The target is a peptidase M23 domain-containing protein from the Bacteroidota/Chlorobiota group.

Target sequence: MKTKGIFLIVCLLFISCDHNLTEEEELKSLEAKYVLPYPVGKKYYCSQGFNSSFSHYGTFKYAVDFDMSIGTIVTAARAGRVIYVVENYSDNDHMIGHENVVIVMHEDSTYARYSHLTANGALVEINQQLMPGDTLGLSGNSGQSNHPHLHFDVTKTFTGRSDMTIPFDFKNTSPRPVGLKSGHVYEAFRY

Starting binder: MEEFISGNGIKFQIFKDGDNLVLAMKMSKPVKLKDGTEVSAQELVDLFNEDPEELKKLLKKIS

In silico complex, binder last:
């Protein structure tokens, strides 16, 4: 009796183990280039960190969500240039793709996305240069969102379609888990 | 490269970042064509990625 199925199972198990160990080591080596996207001294509940649910597969794997009441001040997490603003959707508009958003391009040509903003909640103009801590908008509940929160991620590209998130780290948290932990409150420390 | 500014509820520029073209855009209210069709921000980005010159033509029509 040929054992090809057993041999294939063993190969799959080894591939899976190696992949998980390599990714975790890469995350631990990240340079912390970002600060929490809210004012120093404020603290918010992280409802979803990296890899925190089944909905964080594929392009949204490296995203963080903060519970915020509608109209909460959102600040720039890293220096960059405002390249994209949508602010016309209601907080009662939950259609996929109806997210109010600000996108900031960094000097390394990566893109920070601040999503689910409230209607008219973008407080910036295109080409505006931001520094960390500058107010850029007001949180909301627009688009594919079932409660008021801020979604924050970083992408390698901006096409608006299947832009892959990349891992990042915040330098002004304590403790400092890469990707934050779901169910924890994080205060923005001075940086 | 070329910069275009529209006053009809949308602001946009196309600029160079190294060898790449970048669309900068702000949409504060829905954009409508002459026939009343609404255009989403994502549809404008899609058109830019396919053919920046066709985006420029469209944006001139709605200016």

Every structure and binding outcome here is computed, and none has been measured.

## Variant 1

What does Val22Ile/Leu23Thr do in the binder's third strand?

Result: Computed binding drops sharply. Ile22 rests against target Met105 as valine did, and position 23 still only grazes the target. Elsewhere, binder Gln13 loses its hydrogen bond to target Asn127, and binder Ala41 leaves target Tyr84. The swaps may disturb the binder's own packing, but their effects cannot be separated.

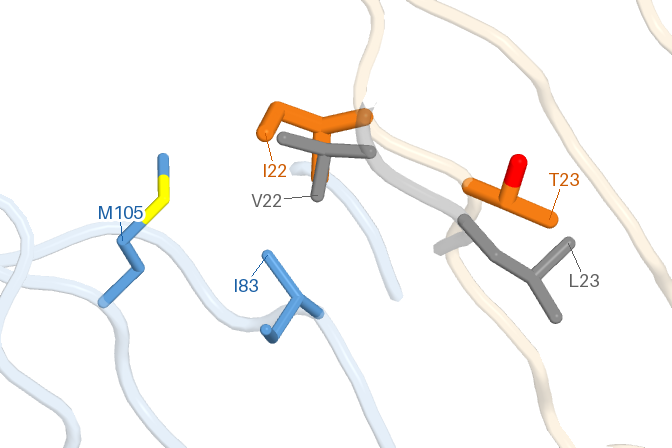
Val22Ile/Leu23Thr near target Ile83 and Met105, with old side chains gray, new ones orange and target residues blue. Only one of the repeated predictions is pictured each time, with dashes for its possible hydrogen bonds; some don't hold up in repeat predictions, and the text doesn't count them.

## Variant 2

How does the binder fare with Phe15Leu/Lys26Asn?

Result: It is predicted to bind far more weakly, and no reliable bound arrangement emerges. In the second strand, Phe15 lay against target Arg81, Ile83 and Met105. In the third, Lys26 formed salt bridges with target Glu87 and Glu125. Leucine offers less surface and asparagine is short and neutral, so either could contribute.

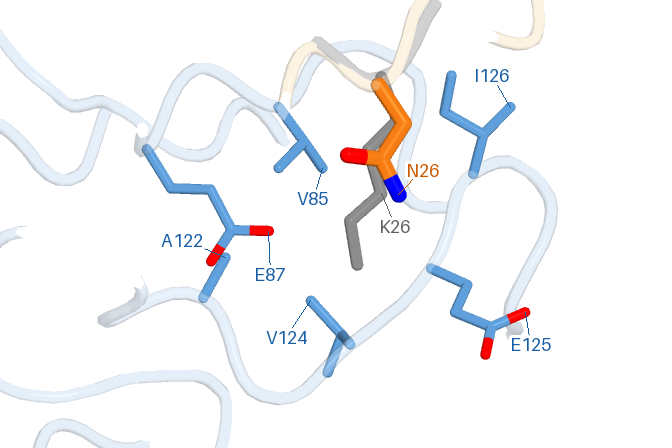
Lys26Asn with target Val85, Glu87 and Glu125.

## Variant 3

What happens with Leu23Thr/Ser28Pro?

Result: This pair falls far behind in the prediction, and the binder cannot be placed with confidence. Ser28, in the loop after the third strand, hydrogen-bonded to target Glu87, whereas proline cannot donate a hydrogen bond and constrains the backbone. Leu23Thr, shared with variant 1, is also a suspect.

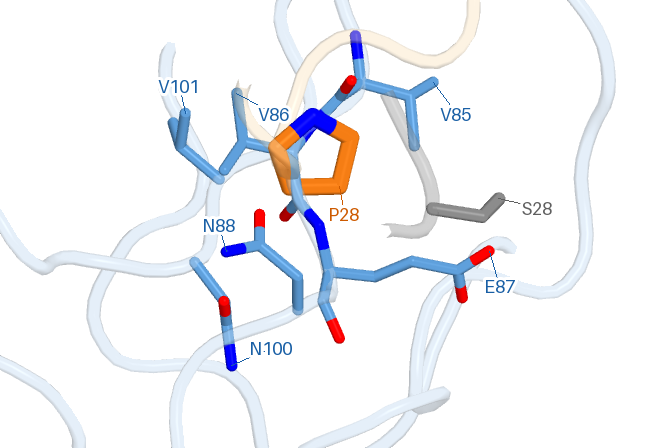
Ser28Pro laid onto the earlier design's pose, near target Glu87 and Asn88.

## Variant 4

What follows from Met25Phe in the third strand?

Result: The modelled interface improves, making this the best design so far. Like methionine, Phe25 forms backbone hydrogen bonds with target Ile83 and Val85 and leans on target Tyr84. Binder Asn49 gains a hydrogen bond to the backbone of target Phe158, while binder Ala24 leaves target Ile126. The rigid ring may fit better against the tyrosine and help seat the binder's first helix.

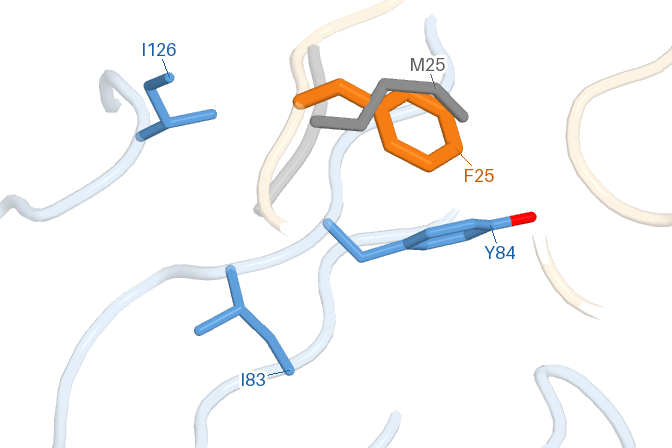
Met25Phe beside target Ile83 and Tyr84.

## Variant 5

Starting from that design, what does Phe25Asp/Lys26Ala do?

Result: Computed binding goes down steeply, with no dependable placement of the binder. Aspartate brings a charge where a ring met target Tyr84, and alanine cannot form salt bridges with the target's glutamates. Both are plausible causes.

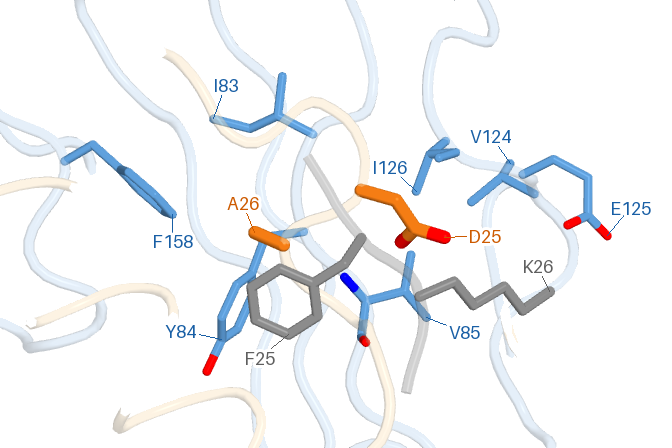
Phe25Asp/Lys26Ala laid onto the earlier design's pose, near target Tyr84, Val85 and Glu125.

## Variant 6

How does Phe25Met/Lys26Asn compare?

Result: The modelled interface deteriorates greatly. Met25 keeps the strand pairing and the contact with target Tyr84. Asn26 still touches target Val85 but loses both salt bridges and the hydrogen bond to the backbone of target Val124. Giving up Phe25 presumably adds to the cost, though the recurring losses without Lys26 suggest that its reach and charge matter.

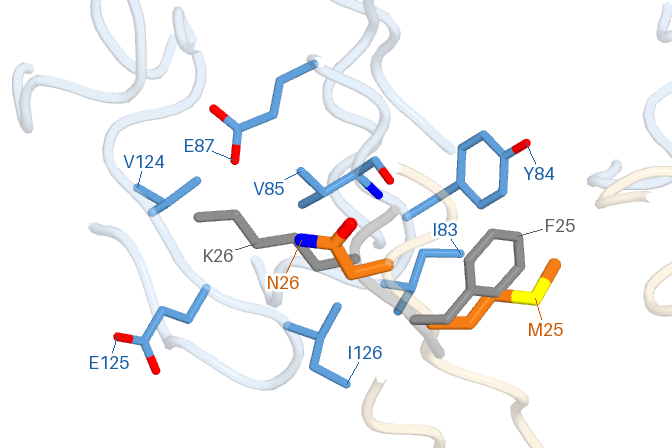
Phe25Met/Lys26Asn with target Tyr84, Glu87 and Glu125.

## Variant 7

What about Phe25Ile alone?

Result: This swap is predicted to diminish binding greatly. Ile25 retains the backbone bonds and meets target Tyr84, and nearby strand residues even gain contacts. In the first helix, however, Val45 leaves target Thr159 and Asp46 loses its salt bridge with target Arg161. Isoleucine, shorter than methionine or phenylalanine and branched near the backbone, may support that helix poorly.

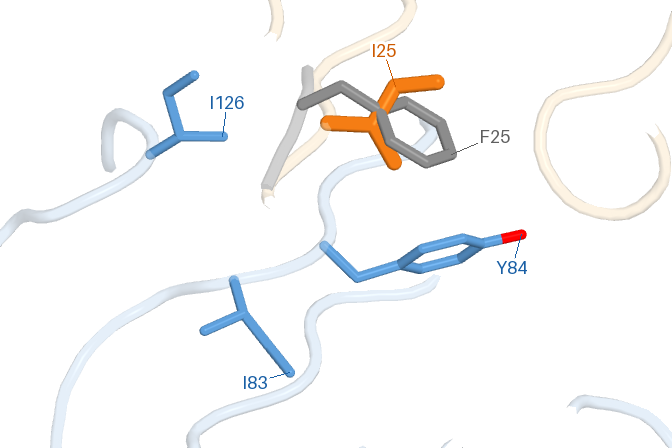
Phe25Ile beside target Ile83 and Tyr84.

## Variant 8

What does Gln42Thr/Asp46Gln do in the first helix?

Result: The variant is predicted to bind more weakly. Gln42 hydrogen-bonded to the backbone of target Thr159 and lay along target Gly160 and Arg161, whereas the shorter threonine only brushes the surface. Neutral Gln46 gives up the salt bridge to target Arg161. Together, the swaps appear to loosen the hold on this target loop.

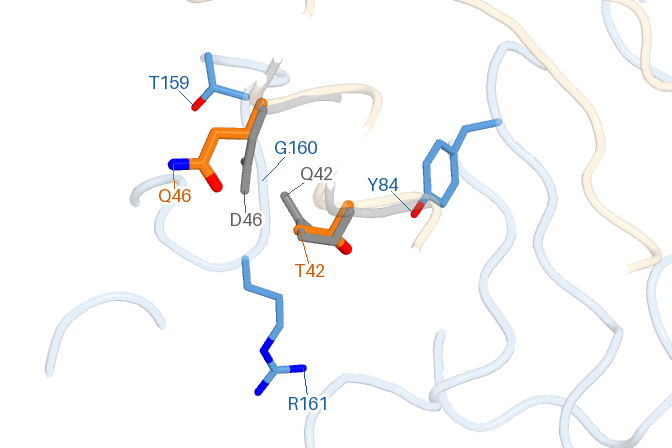
Gln42Thr/Asp46Gln facing target Thr159, Gly160 and Arg161.

## Variant 9

What is the effect of Asn20Gln/Val31Ala?

Result: The pair is predicted to boost binding, and both swaps join Phe25 in the best design so far. At the start of the third strand, the longer Gln20 keeps the hydrogen bond to target Ser109 and adds one to target Tyr111. Binder Met27 also gains contact with target Val86. Loop position 31 has no lasting target contact before or after, but this comparison cannot assign the credit.

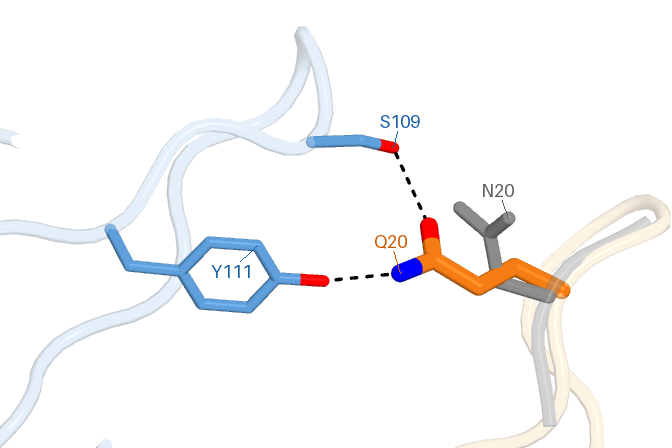
Asn20Gln with target Ser109 and Tyr111.

## Variant 10

On this new background, what does Gln42Phe change?

Result: Computed binding holds about level, and the swap is not kept. The ring cannot hydrogen-bond to the backbone of target Thr159, but it spreads over target Gly97, Gly160 and Arg161. That added packing may offset the lost bond.

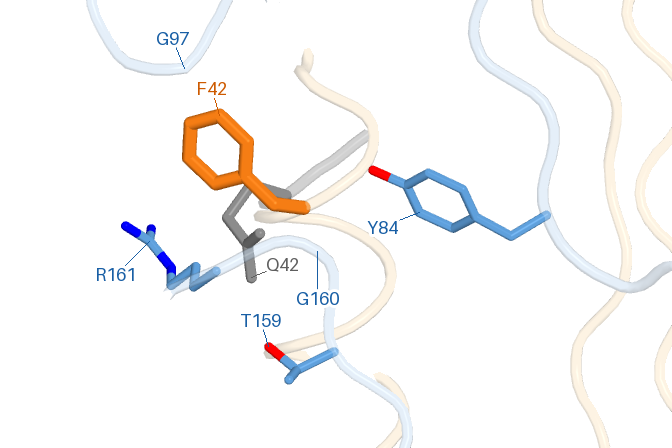
Gln42Phe among target Gly97, Thr159, Gly160 and Arg161.

## Variant 11

Where does Leu21Arg/Asp51Asn leave the design?

Result: It comes out roughly even in the prediction, so neither swap is retained. Neither position had a persistent target contact. Arg21, in the third strand, now just skims target Phe158, while Asn51 in its loop stays clear. That probably explains why the changes in charge matter little.

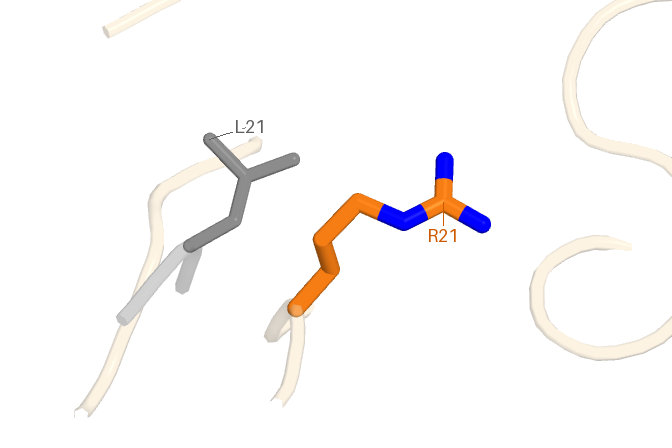
Leu21Arg, with no target residue close enough to be drawn.

## Variant 12

How does the binder respond to Pro30Val/Asn49Gly?

Result: Computed binding goes down. Loop position 30 only grazes target Asn88 with either side chain, but Gly49 loses asparagine's hydrogen bond to the backbone of target Phe158. Glycine also tends to destabilize helices, and removing proline may loosen the loop, so both swaps could play a part.

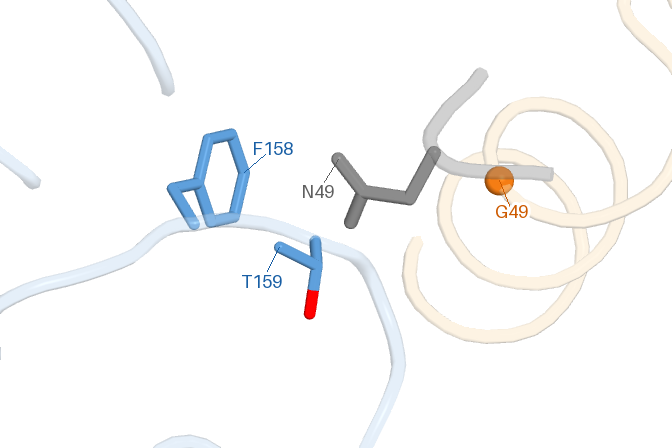
Asn49Gly near target Phe158 and Thr159.

## Variant 13

What happens when Gln20Asn restores the original residue?

Result: The modelled interface is about as good as before, and Gln20 stays. Asn20 keeps the hydrogen bond to target Ser109 and loses the one to target Tyr111, which therefore seems dispensable. This hints that Val31Ala contributed to the gain in variant 9, although its contacts do not show how.

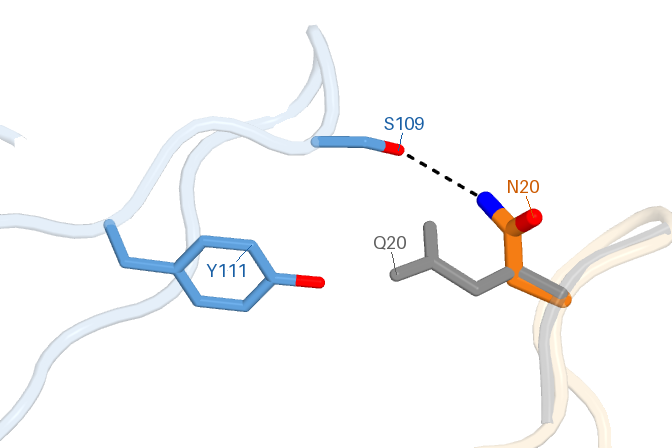
Gln20Asn with target Ser109 and Tyr111.

## Variant 14

What does Lys26Arg do?

Result: Predicted binding is essentially unchanged, and lysine is retained. Arg26 preserves the salt bridges with target Glu87 and Glu125 and the hydrogen bond to the backbone of target Val124. It adds another to the backbone of target Ala122, while some contacts elsewhere slip. Either long, positive side chain seems to suit this acidic patch.

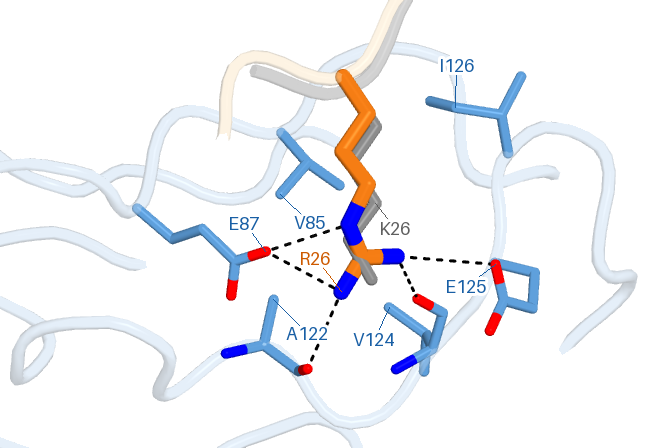
Lys26Arg with target Glu87, Ala122, Val124 and Glu125.

## Variant 15

How does Gln42Met/Phe48Ile fare in the first helix?

Result: The prediction is close to a tie, and the swaps are set aside. Met42 rests on target Gly160 without glutamine's hydrogen bond, and Ile48 loses the ring's contact with target Phe158. Since position 42 tolerates losing that bond here and in variant 10, the decline in variant 8 may owe more to removing binder Asp46.

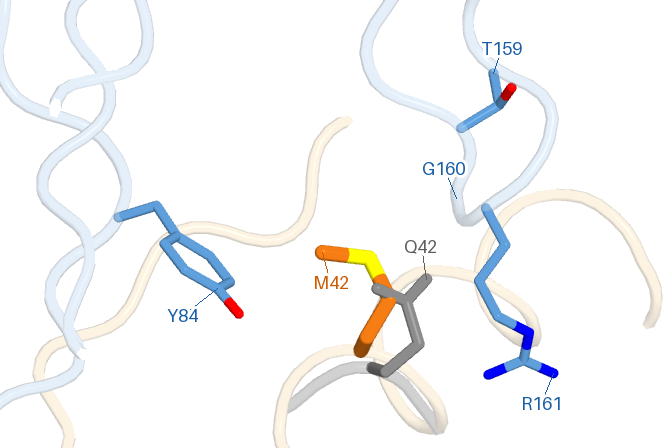
Gln42Met facing target Thr159, Gly160 and Arg161.

## Variant 16

What about Phe48Leu alone?

Result: Computed binding hardly moves, so Phe48 remains. Leucine touches target Phe158 as the ring did. Together with the isoleucine variant, this suggests that position 48 does not need an aromatic side chain.

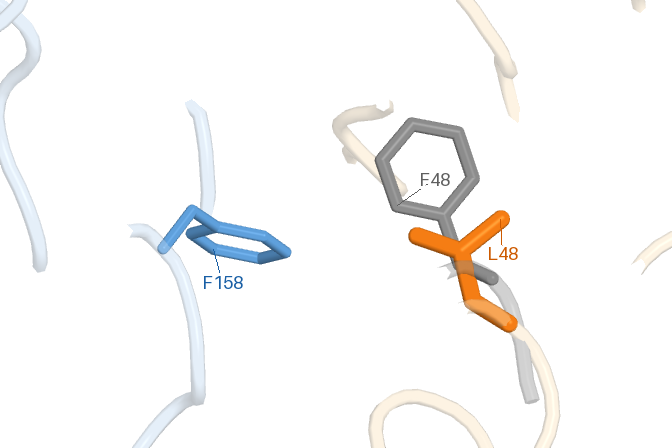
Phe48Leu beside target Phe158.

## Variant 17

What comes of Ala24Ser/Lys29Glu?

Result: The variant comes out behind in the prediction. In the third strand, Ser24 still touches target Ile83 and adds a hydrogen bond to its backbone, while loop position 29 only brushes target Asn88 either way. A hydroxyl may be costly in this nonpolar spot, or Glu29 may be repelled by target Glu87. The contacts do not settle it.

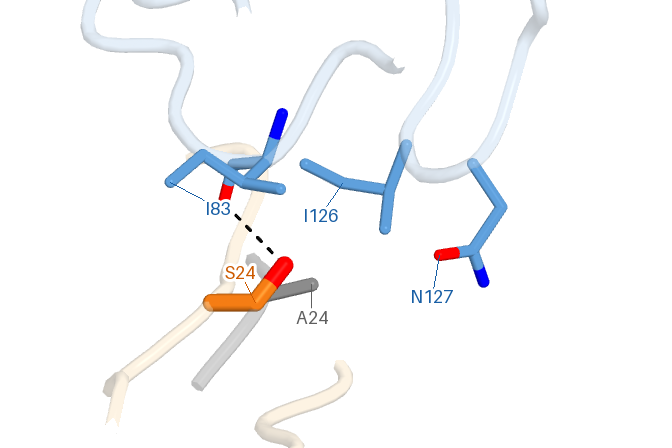
Ala24Ser near target Ile83, Ile126 and Asn127.

## What this target wants

The best design overall is variant 9, which carries Asn20Gln/Met25Phe/Val31Ala and is predicted to bind far more tightly than the starting binder.

Final sequence: MEEFISGNGIKFQIFKDGDQLVLAFKMSKPAKLKDGTEVSAQELVDLFNEDPEELKKLLKKIS

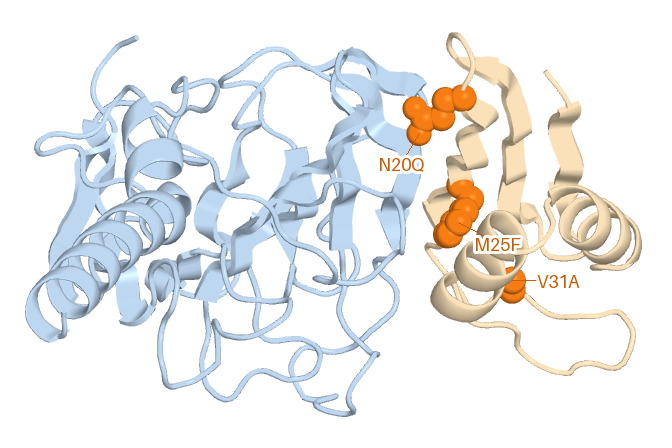
The whole final complex, with the target pale blue, the binder pale orange and side chains that differ from the start as orange spheres.

The predictions favor a binder strand that pairs through the backbone of positions 25 and 27 with target Ile83, Val85 and Glu87. Phenylalanine is the best residue tried at binder position 25, against target Tyr84. Position 26 favors lysine or arginine, whose length and charge suit target Glu87 and Glu125. Binder Phe15, Val22, Ala24 and Ser28 flank this core and look worth keeping, though each was changed only alongside another swap.

On the binder's first helix, the predictions favor Asp46 opposite target Arg161 and Asn49 against the backbone of target Phe158, again on evidence from paired swaps. There is more freedom at binder position 42 (glutamine, phenylalanine or methionine), 48 (phenylalanine, leucine or isoleucine) and 20 (glutamine or asparagine). Binder Ala31 is worth retaining despite having no steady target contact.

The clearest swap to avoid is Phe25Ile. Computed binding also falls sharply in every variant with a short, neutral residue at binder position 26, threonine at 23, aspartate at 25 or proline at 28, although none of these was tested alone.